Student: The target is the TATA binding protein of transcription factor TFIID, from Haloferacaceae: MVFTCDLENSINLSALAIHAGLENVEYEPEQFPGLIFRPPSIDSVALVFATGKVVITGVTNESLAADTIESVITLLEGVGM

The starting minibinder is: GKYEVLIDKFVKEAKKINFTNDEDIDQFAELLAEFLKEVEEELEGGDPEEFEEVIEMVMKVFYEAWKEARKEKS

Structure prediction before any mutation:
Amino acid sequence: MVFTCDLENSINLSALAIHAGLENVEYEPEQFPGLIFRPPSIDSVALVFATGKVVITGVTNESLAADTIESVITLLEGVGM
Amino acid sequence: GKYEVLIDKFVKEAKKINFTNDEDIDQFAELLAEFLKEVEEELEGGDPEEFEEVIEMVMKVFYEAWKEARKEKS
Repeated sequence: MVFTCDLENSINLSALAIHAGLENVEYEPEQFPGLIFRPPSIDSVALVFATGKVVITGVTNESLAADTIESVITLLEGVGM
Repeated sequence: GKYEVLIDKFVKEAKKINFTNDEDIDQFAELLAEFLKEVEEELEGGDPEEFEEVIEMVMKVFYEAWKEARKEKS
């Protein structure tokens, strides 16, 4: 299933990548304006954009999508965003 | 293949985006979400490894569209 969410806040993708752990992300700003985050505890993928948009995919239900976005939000709180 | 048709549609729509402001980024995110929904329907929630390949394909499709958009604006 695919979900979209708007955090309505600008995101520093470089800071997020470092905080999430580089083994959990793919971030190549020269090729893609977003960050690909794979939460280690959830079978999902979050594509995080600097504008605050998040595209969540690879989940089988809304509950897992909510868990995925909460993981992103928790990481953002960790970087002071 | 059927993914080629979806990819061509996504590329054509992505090329309309100039990537000059935040609204363009949001527009791309919405286009990407629609594309991923169509791909998942074709996979019928299939193999996680096929899903990973779709993500890599999305990255390549975006790169080609972004490169084309900048060529036209440059």

All structures and outcomes here are computed predictions, with no measured affinities behind them.

Would swapping the starting design for the p.Ala33Lys + p.Met59Glu variant improve binding?

Tutor: No, it is a predicted setback, with no reliable placement on the target. In the start, which we keep, binder Ala33 meets target Val55, and binder Met59 meets target Phe32 and Ile36. Putting charges against these hydrophobic residues is probably costly.

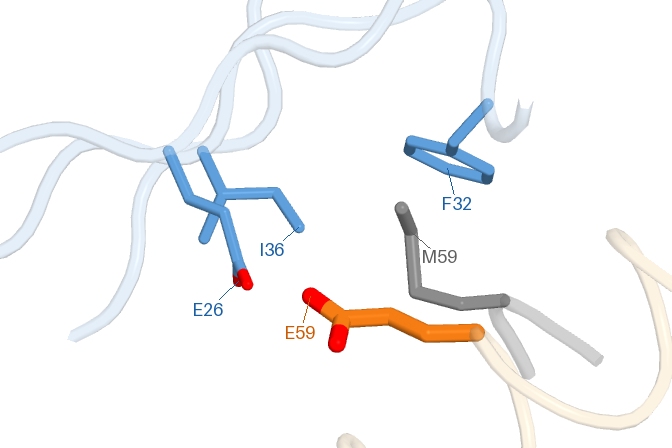
The p.Met59Glu site near target Glu26, Phe32 and Ile36, with the old side chain gray, the new one orange and target residues blue. Here and below, any dashes link polar atoms that lie close in one sampled model; the text counts only contacts that most of the models share.

Student: Any binding penalty from p.Asp26Asn + p.Glu52Met?

Tutor: None; the prediction is a bonus, making this the best design so far. Binder Asn26 keeps the hydrogen bond to target Thr51. Binder Met52 trades a salt bridge with target Arg38 for packing against Ile36, Arg38 and Val45. Covering that largely nonpolar patch may outweigh the lost bridge, though either mutation could contribute.

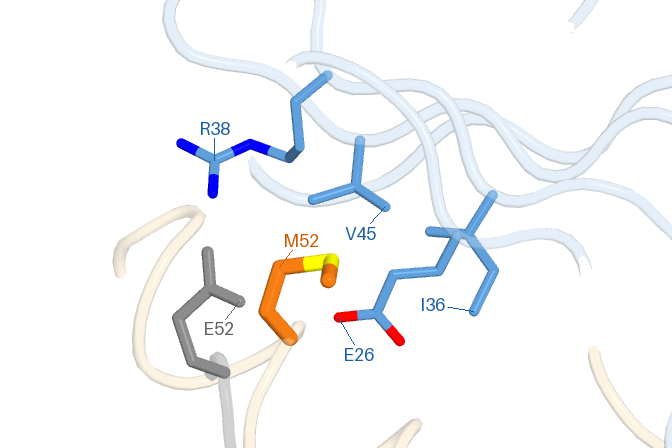
The p.Glu52Met site beside target Ile36, Arg38 and Val45.

Student: Does p.Ala33Tyr + p.Leu36Asn make this a better binder?

Tutor: No, a far worse one in the prediction. The binder sits differently, its Tyr33 meeting target Val2 where alanine met Val55. Binder Asn36 hydrogen-bonds to the target's Thr57 and Met1 backbone, but these bonds apparently cannot offset crowding by tyrosine, the loss of leucine, or both.

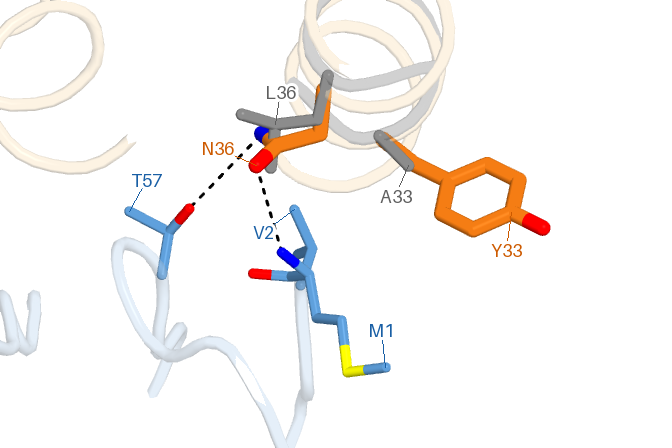
The p.Ala33Tyr + p.Leu36Asn sites near target Met1, Val2 and Thr57, with the old binder laid onto the new pose.

Student: Tell me plainly whether p.Glu40Asp helps or harms binding.

Tutor: It is predicted to help, so we carry it forward. Both acids, on the binder's second helix, touch target Met1 and hydrogen-bond to its backbone. The contacts don't explain the gain, though a shorter side chain may give up less freedom on binding.

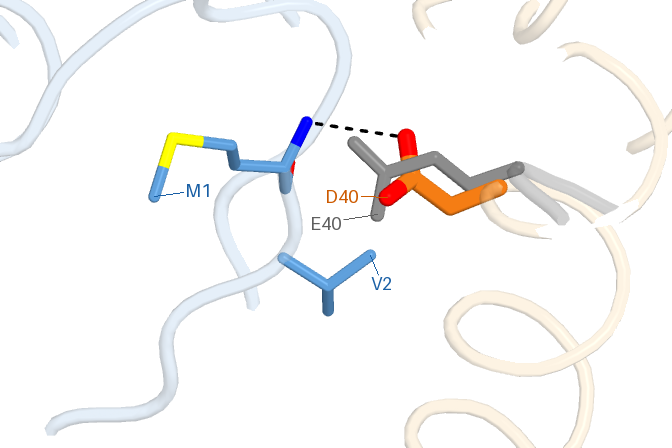
The p.Glu40Asp site beside target Met1 and Val2.

Student: Is the p.Leu36Ile variant predicted to bind more strongly?

Tutor: No, it appears to bind much more weakly. Binder Ile36 keeps leucine's contact with target Val2 and adds Thr57, so lost contacts aren't the explanation. Isoleucine branches nearer the backbone, which may suit this helical site less well.

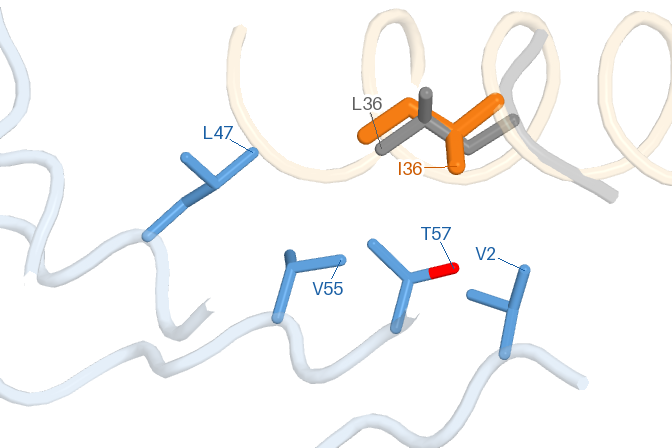
The p.Leu36Ile site among target Val2, Leu47, Val55 and Thr57.

Student: Would switching to p.Glu30Tyr + p.Lys37Arg be an improvement?

Tutor: Yes, a predicted improvement, and now the best design so far. Binder Glu30 only grazed target Lys53, and Tyr30 has no lasting partner. Binder Arg37 rests against target Val2, as lysine did. Elsewhere, binder Ile17 gains target Pro33, and loop residue Phe19 gains target Gln31 and Phe32. The benefit may therefore be indirect, and neither mutation can take sole credit.

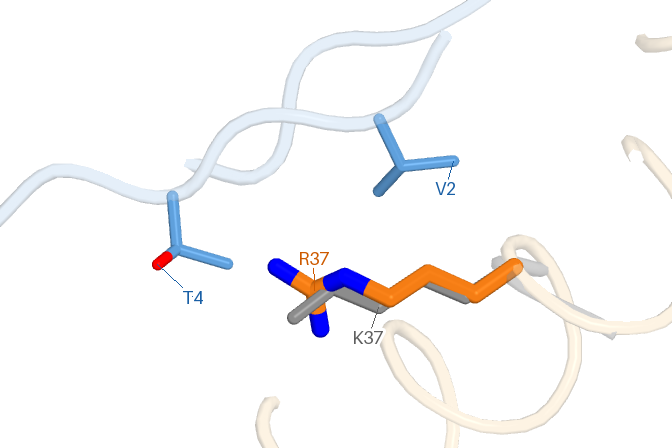
The p.Lys37Arg site beside target Val2 and Thr4.

Student: Is there a penalty for p.Ala29Val + p.Phe51Ser?

Tutor: Yes, a large predicted penalty. Binder Val29 keeps target Phe49 and adds Lys53. On the binder's third helix, Phe51 lay against target Thr57 and Gly58, whereas serine just hydrogen-bonds to the Gly58 backbone. That seems poor compensation for a broad ring, and those new Ile17 and Phe19 contacts vanish too.

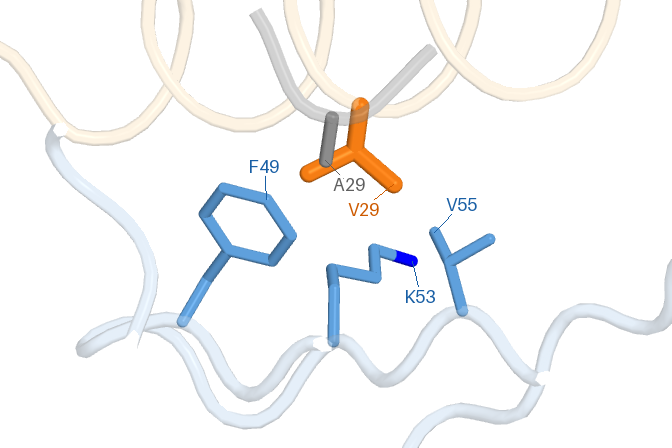
The p.Ala29Val site near target Phe49, Lys53 and Val55.

Student: Do we get a better binder with p.Phe19Ile + p.Phe51His?

Tutor: No, a worse one is predicted. Binder Phe19 spans the target loop from Glu30 to Pro33, but isoleucine reaches only Pro33. Binder His51 still touches target Gly58 and hydrogen-bonds to Thr57. Reduced loop coverage or the more polar ring could be responsible.

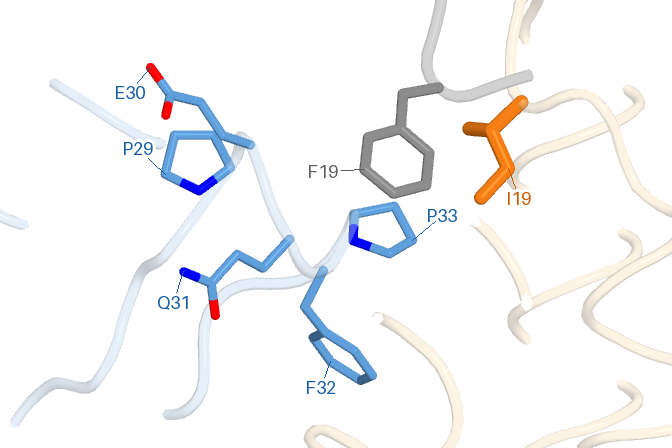
The p.Phe19Ile site beside the target loop from Pro29 to Pro33.

Student: Does p.Gln27Arg help or harm?

Tutor: Neither, really, according to the prediction, so we keep glutamine. Neither side chain at binder position 27 holds a contact with the target, which probably explains why the added charge matters so little.

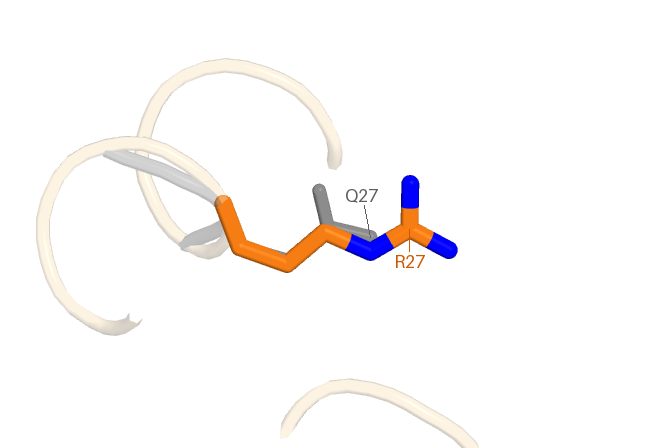
The p.Gln27Arg site, with no target residue close enough to draw.

Student: Is stronger binding expected from p.Asp40Ser + p.Phe62Trp?

Tutor: No, much weaker, and no dependable complex emerges. Binder Asp40 bonded to the target's Met1 backbone, while binder Phe62 just brushed target Gln31. Serine may fail to replace that bond, or tryptophan may be too bulky.

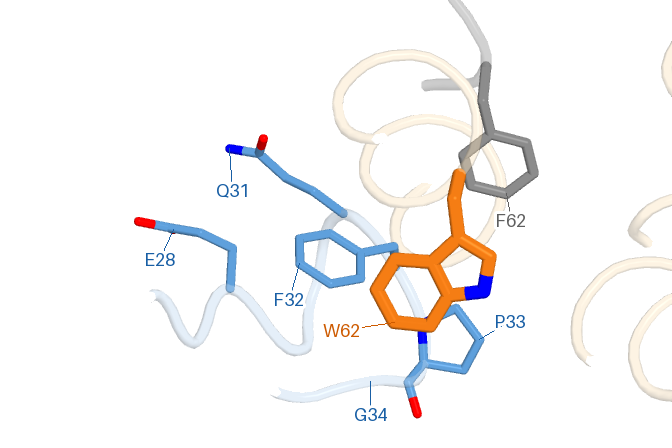
The p.Phe62Trp site near target Gln31, Phe32 and Pro33, with the variant laid onto the earlier design's pose.

Student: Would p.Leu36Phe + p.Met52Arg improve on the best design so far?

Tutor: No, it is a large predicted setback. Binder Phe36 reaches beyond target Val2 to Leu47, Val55 and Thr57, yet more contact need not mean a better fit. Binder Arg52 loses methionine's packing and brings a positive charge close to target Arg38, a likely source of repulsion.

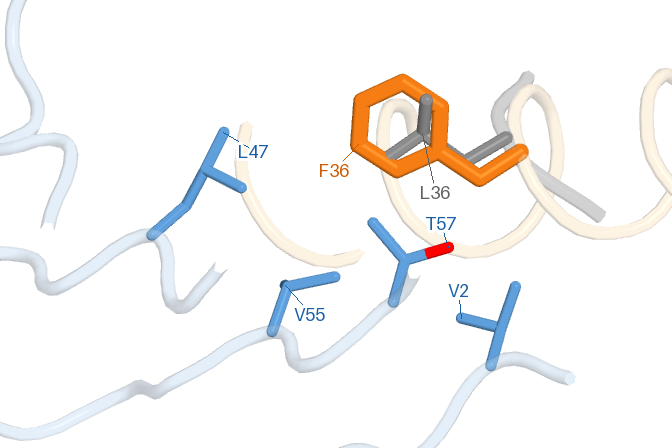
The p.Leu36Phe site among target Val2, Leu47, Val55 and Thr57.

Student: Any cost to binding from p.Phe51Ser + p.Tyr63Arg?

Tutor: Yes, a large one is predicted. Binder Arg63 touches target Gln31 as tyrosine did, but binder Ser51 has no stable contact where the ring covered target Thr57 and Gly58. Both variants with Ser51 fare badly, casting suspicion on it, although neither isolates it.

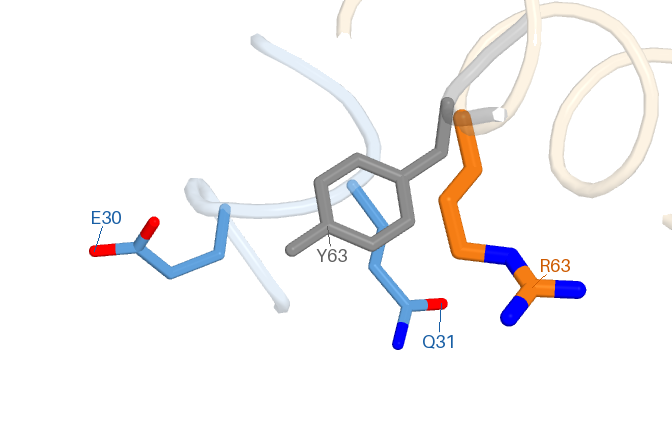
The p.Tyr63Arg site beside target Glu30 and Gln31.

Student: Is the binder better with p.Met52Trp + p.Tyr63Leu?

Tutor: No, it is predicted to be far worse, and its position on the target is uncertain. Tryptophan may be too large for the spot binder Met52 fills by target Ile36, Arg38 and Val45. Leucine might also replace binder Tyr63 poorly against target Gln31.

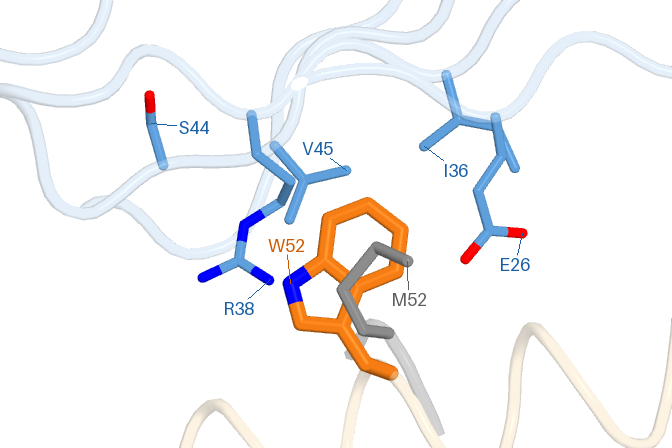
The p.Met52Trp site near target Ile36, Arg38 and Val45, with the variant laid onto the earlier design's pose.

Student: Plainly, does p.Leu32Met + p.Met52Gln help or harm?

Tutor: It harms predicted binding greatly. Binder Leu32 only skimmed target Leu47 and Phe49, while methionine settles against target Phe32 and Leu47. Binder Gln52 hydrogen-bonds to target Asp43 but leaves the Ile36, Arg38 and Val45 patch. Its polar tip probably suits that surface less well than methionine does.

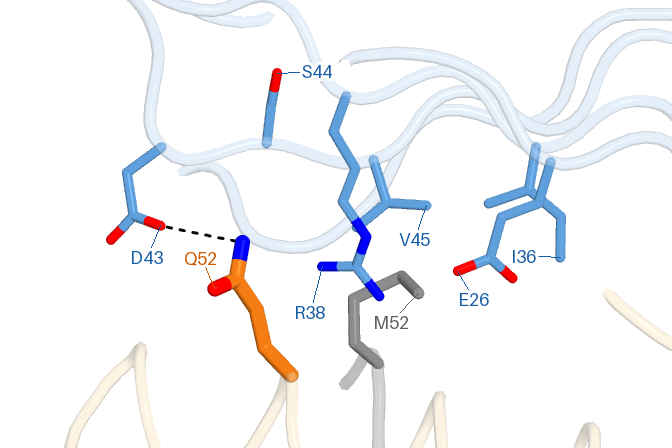
The p.Met52Gln site near target Ile36, Arg38, Asp43 and Val45.

Student: Should the p.Phe19Tyr + p.Ile25Tyr variant bind more strongly?

Tutor: No, it appears much weaker in the model. Binder Tyr19 loses phenylalanine's hold on the target loop. Binder Tyr25 meets target Pro33, whereas isoleucine met Phe49 and Thr51. The added bulk may prevent both sites from seating as before.

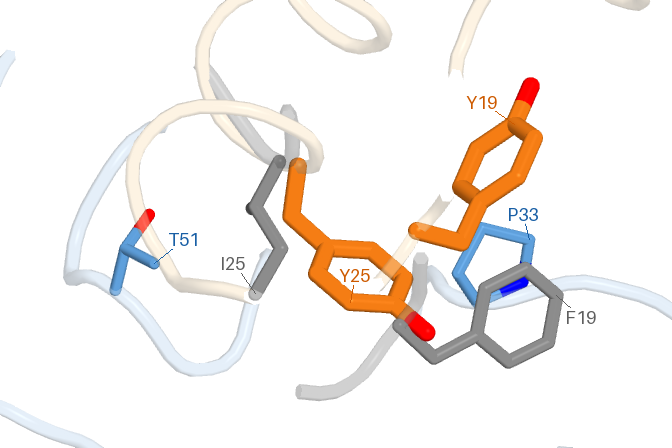
The p.Phe19Tyr + p.Ile25Tyr sites with target Pro33 and Thr51, with the old binder laid onto the new pose.

Student: Would adopting p.Asp40Lys + p.Ile55Ala improve things?

Tutor: No, it is a large predicted setback, without a convincing bound arrangement. Lysine reverses binder Asp40's charge and cannot accept its hydrogen bond from the target's Met1 backbone. Alanine may leave a gap where binder Ile55 met target Leu47.

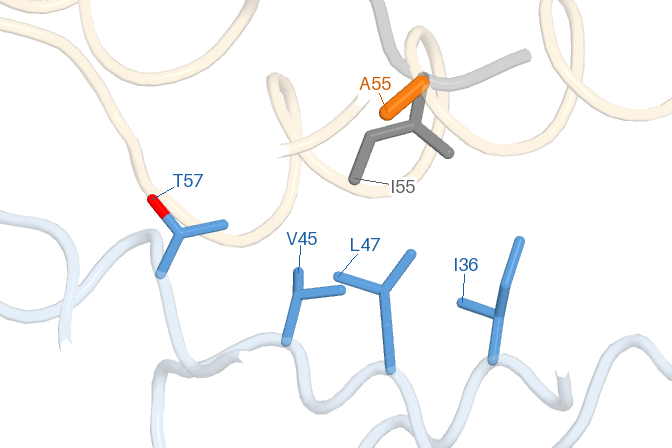
The p.Ile55Ala site near target Ile36, Val45, Leu47 and Thr57, with the variant laid onto the earlier design's pose.

Student: Any binding penalty from p.Phe28Leu + p.Met52Phe?

Tutor: Yes, a predicted penalty. Binder Leu28 keeps the ring's partners, target Phe32, Pro33 and Phe49, though with less surface to offer. Binder Phe52 keeps target Ile36 and Arg38 but exchanges Val45 for Glu26. A rigid ring may fit there less well than flexible methionine.

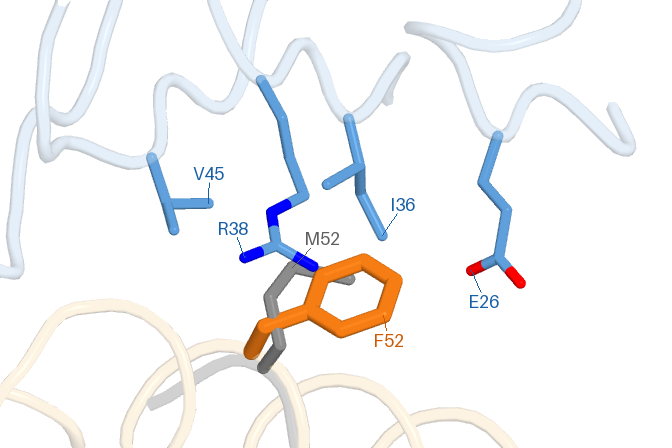
The p.Met52Phe site near target Glu26, Ile36, Arg38 and Val45.

Student: Which design is best overall?

Tutor: The one carrying p.Asp26Asn + p.Glu30Tyr + p.Lys37Arg + p.Glu40Asp + p.Glu52Met. It is predicted to bind far better than the start, with a confidently modelled interface: GKYEVLIDKFVKEAKKINFTNDEDINQFAYLLAEFLREVDEELEGGDPEEFMEVIEMVMKVFYEAWKEARKEKS

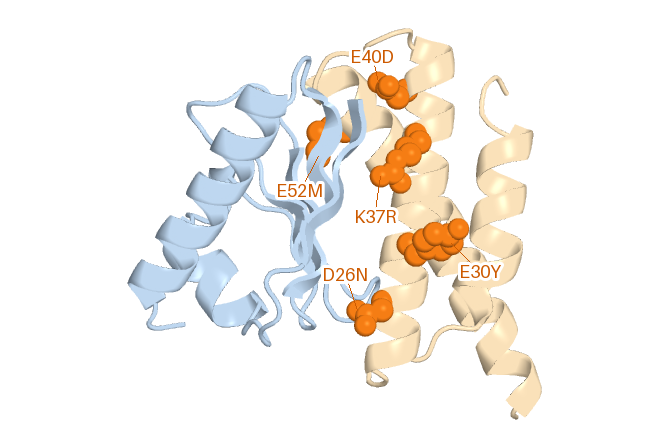
The final complex, with the target pale blue, the binder pale orange and side chains that differ from the start as orange spheres.

Student: What does this target want from a binder?

Tutor: The predictions favor closely fitted nonpolar side chains over its strands and neighboring loop. On the binder's second helix, that means Ile25, Phe28 and Ala29 against target Phe49, a small Ala33 against Val55, and Leu36 against Val2. On the third, it means Phe51 over target Thr57 and Gly58, flexible Met52 by Ile36, Arg38 and Val45, Ile55 against Leu47, and Met59 against Phe32. Binder Phe19 covers the target loop from Glu30 to Pro33.

Among polar contacts, they favor binder Asn26 bonding to target Thr51 and a short acid, Asp40, bonding to the target's Met1 backbone. Binder Tyr30 and Arg37 are favored as a pair.

They disfavor charges on the hydrophobic patches, a positive charge beside target Arg38, extra bulk at fitted sites, and trading nonpolar packing for a hydrogen bond. Most of that evidence comes from paired mutations, so individual preferences remain inferences. The clearest warning is at binder position 36, where even isoleucine in place of leucine sharply weakens predicted binding.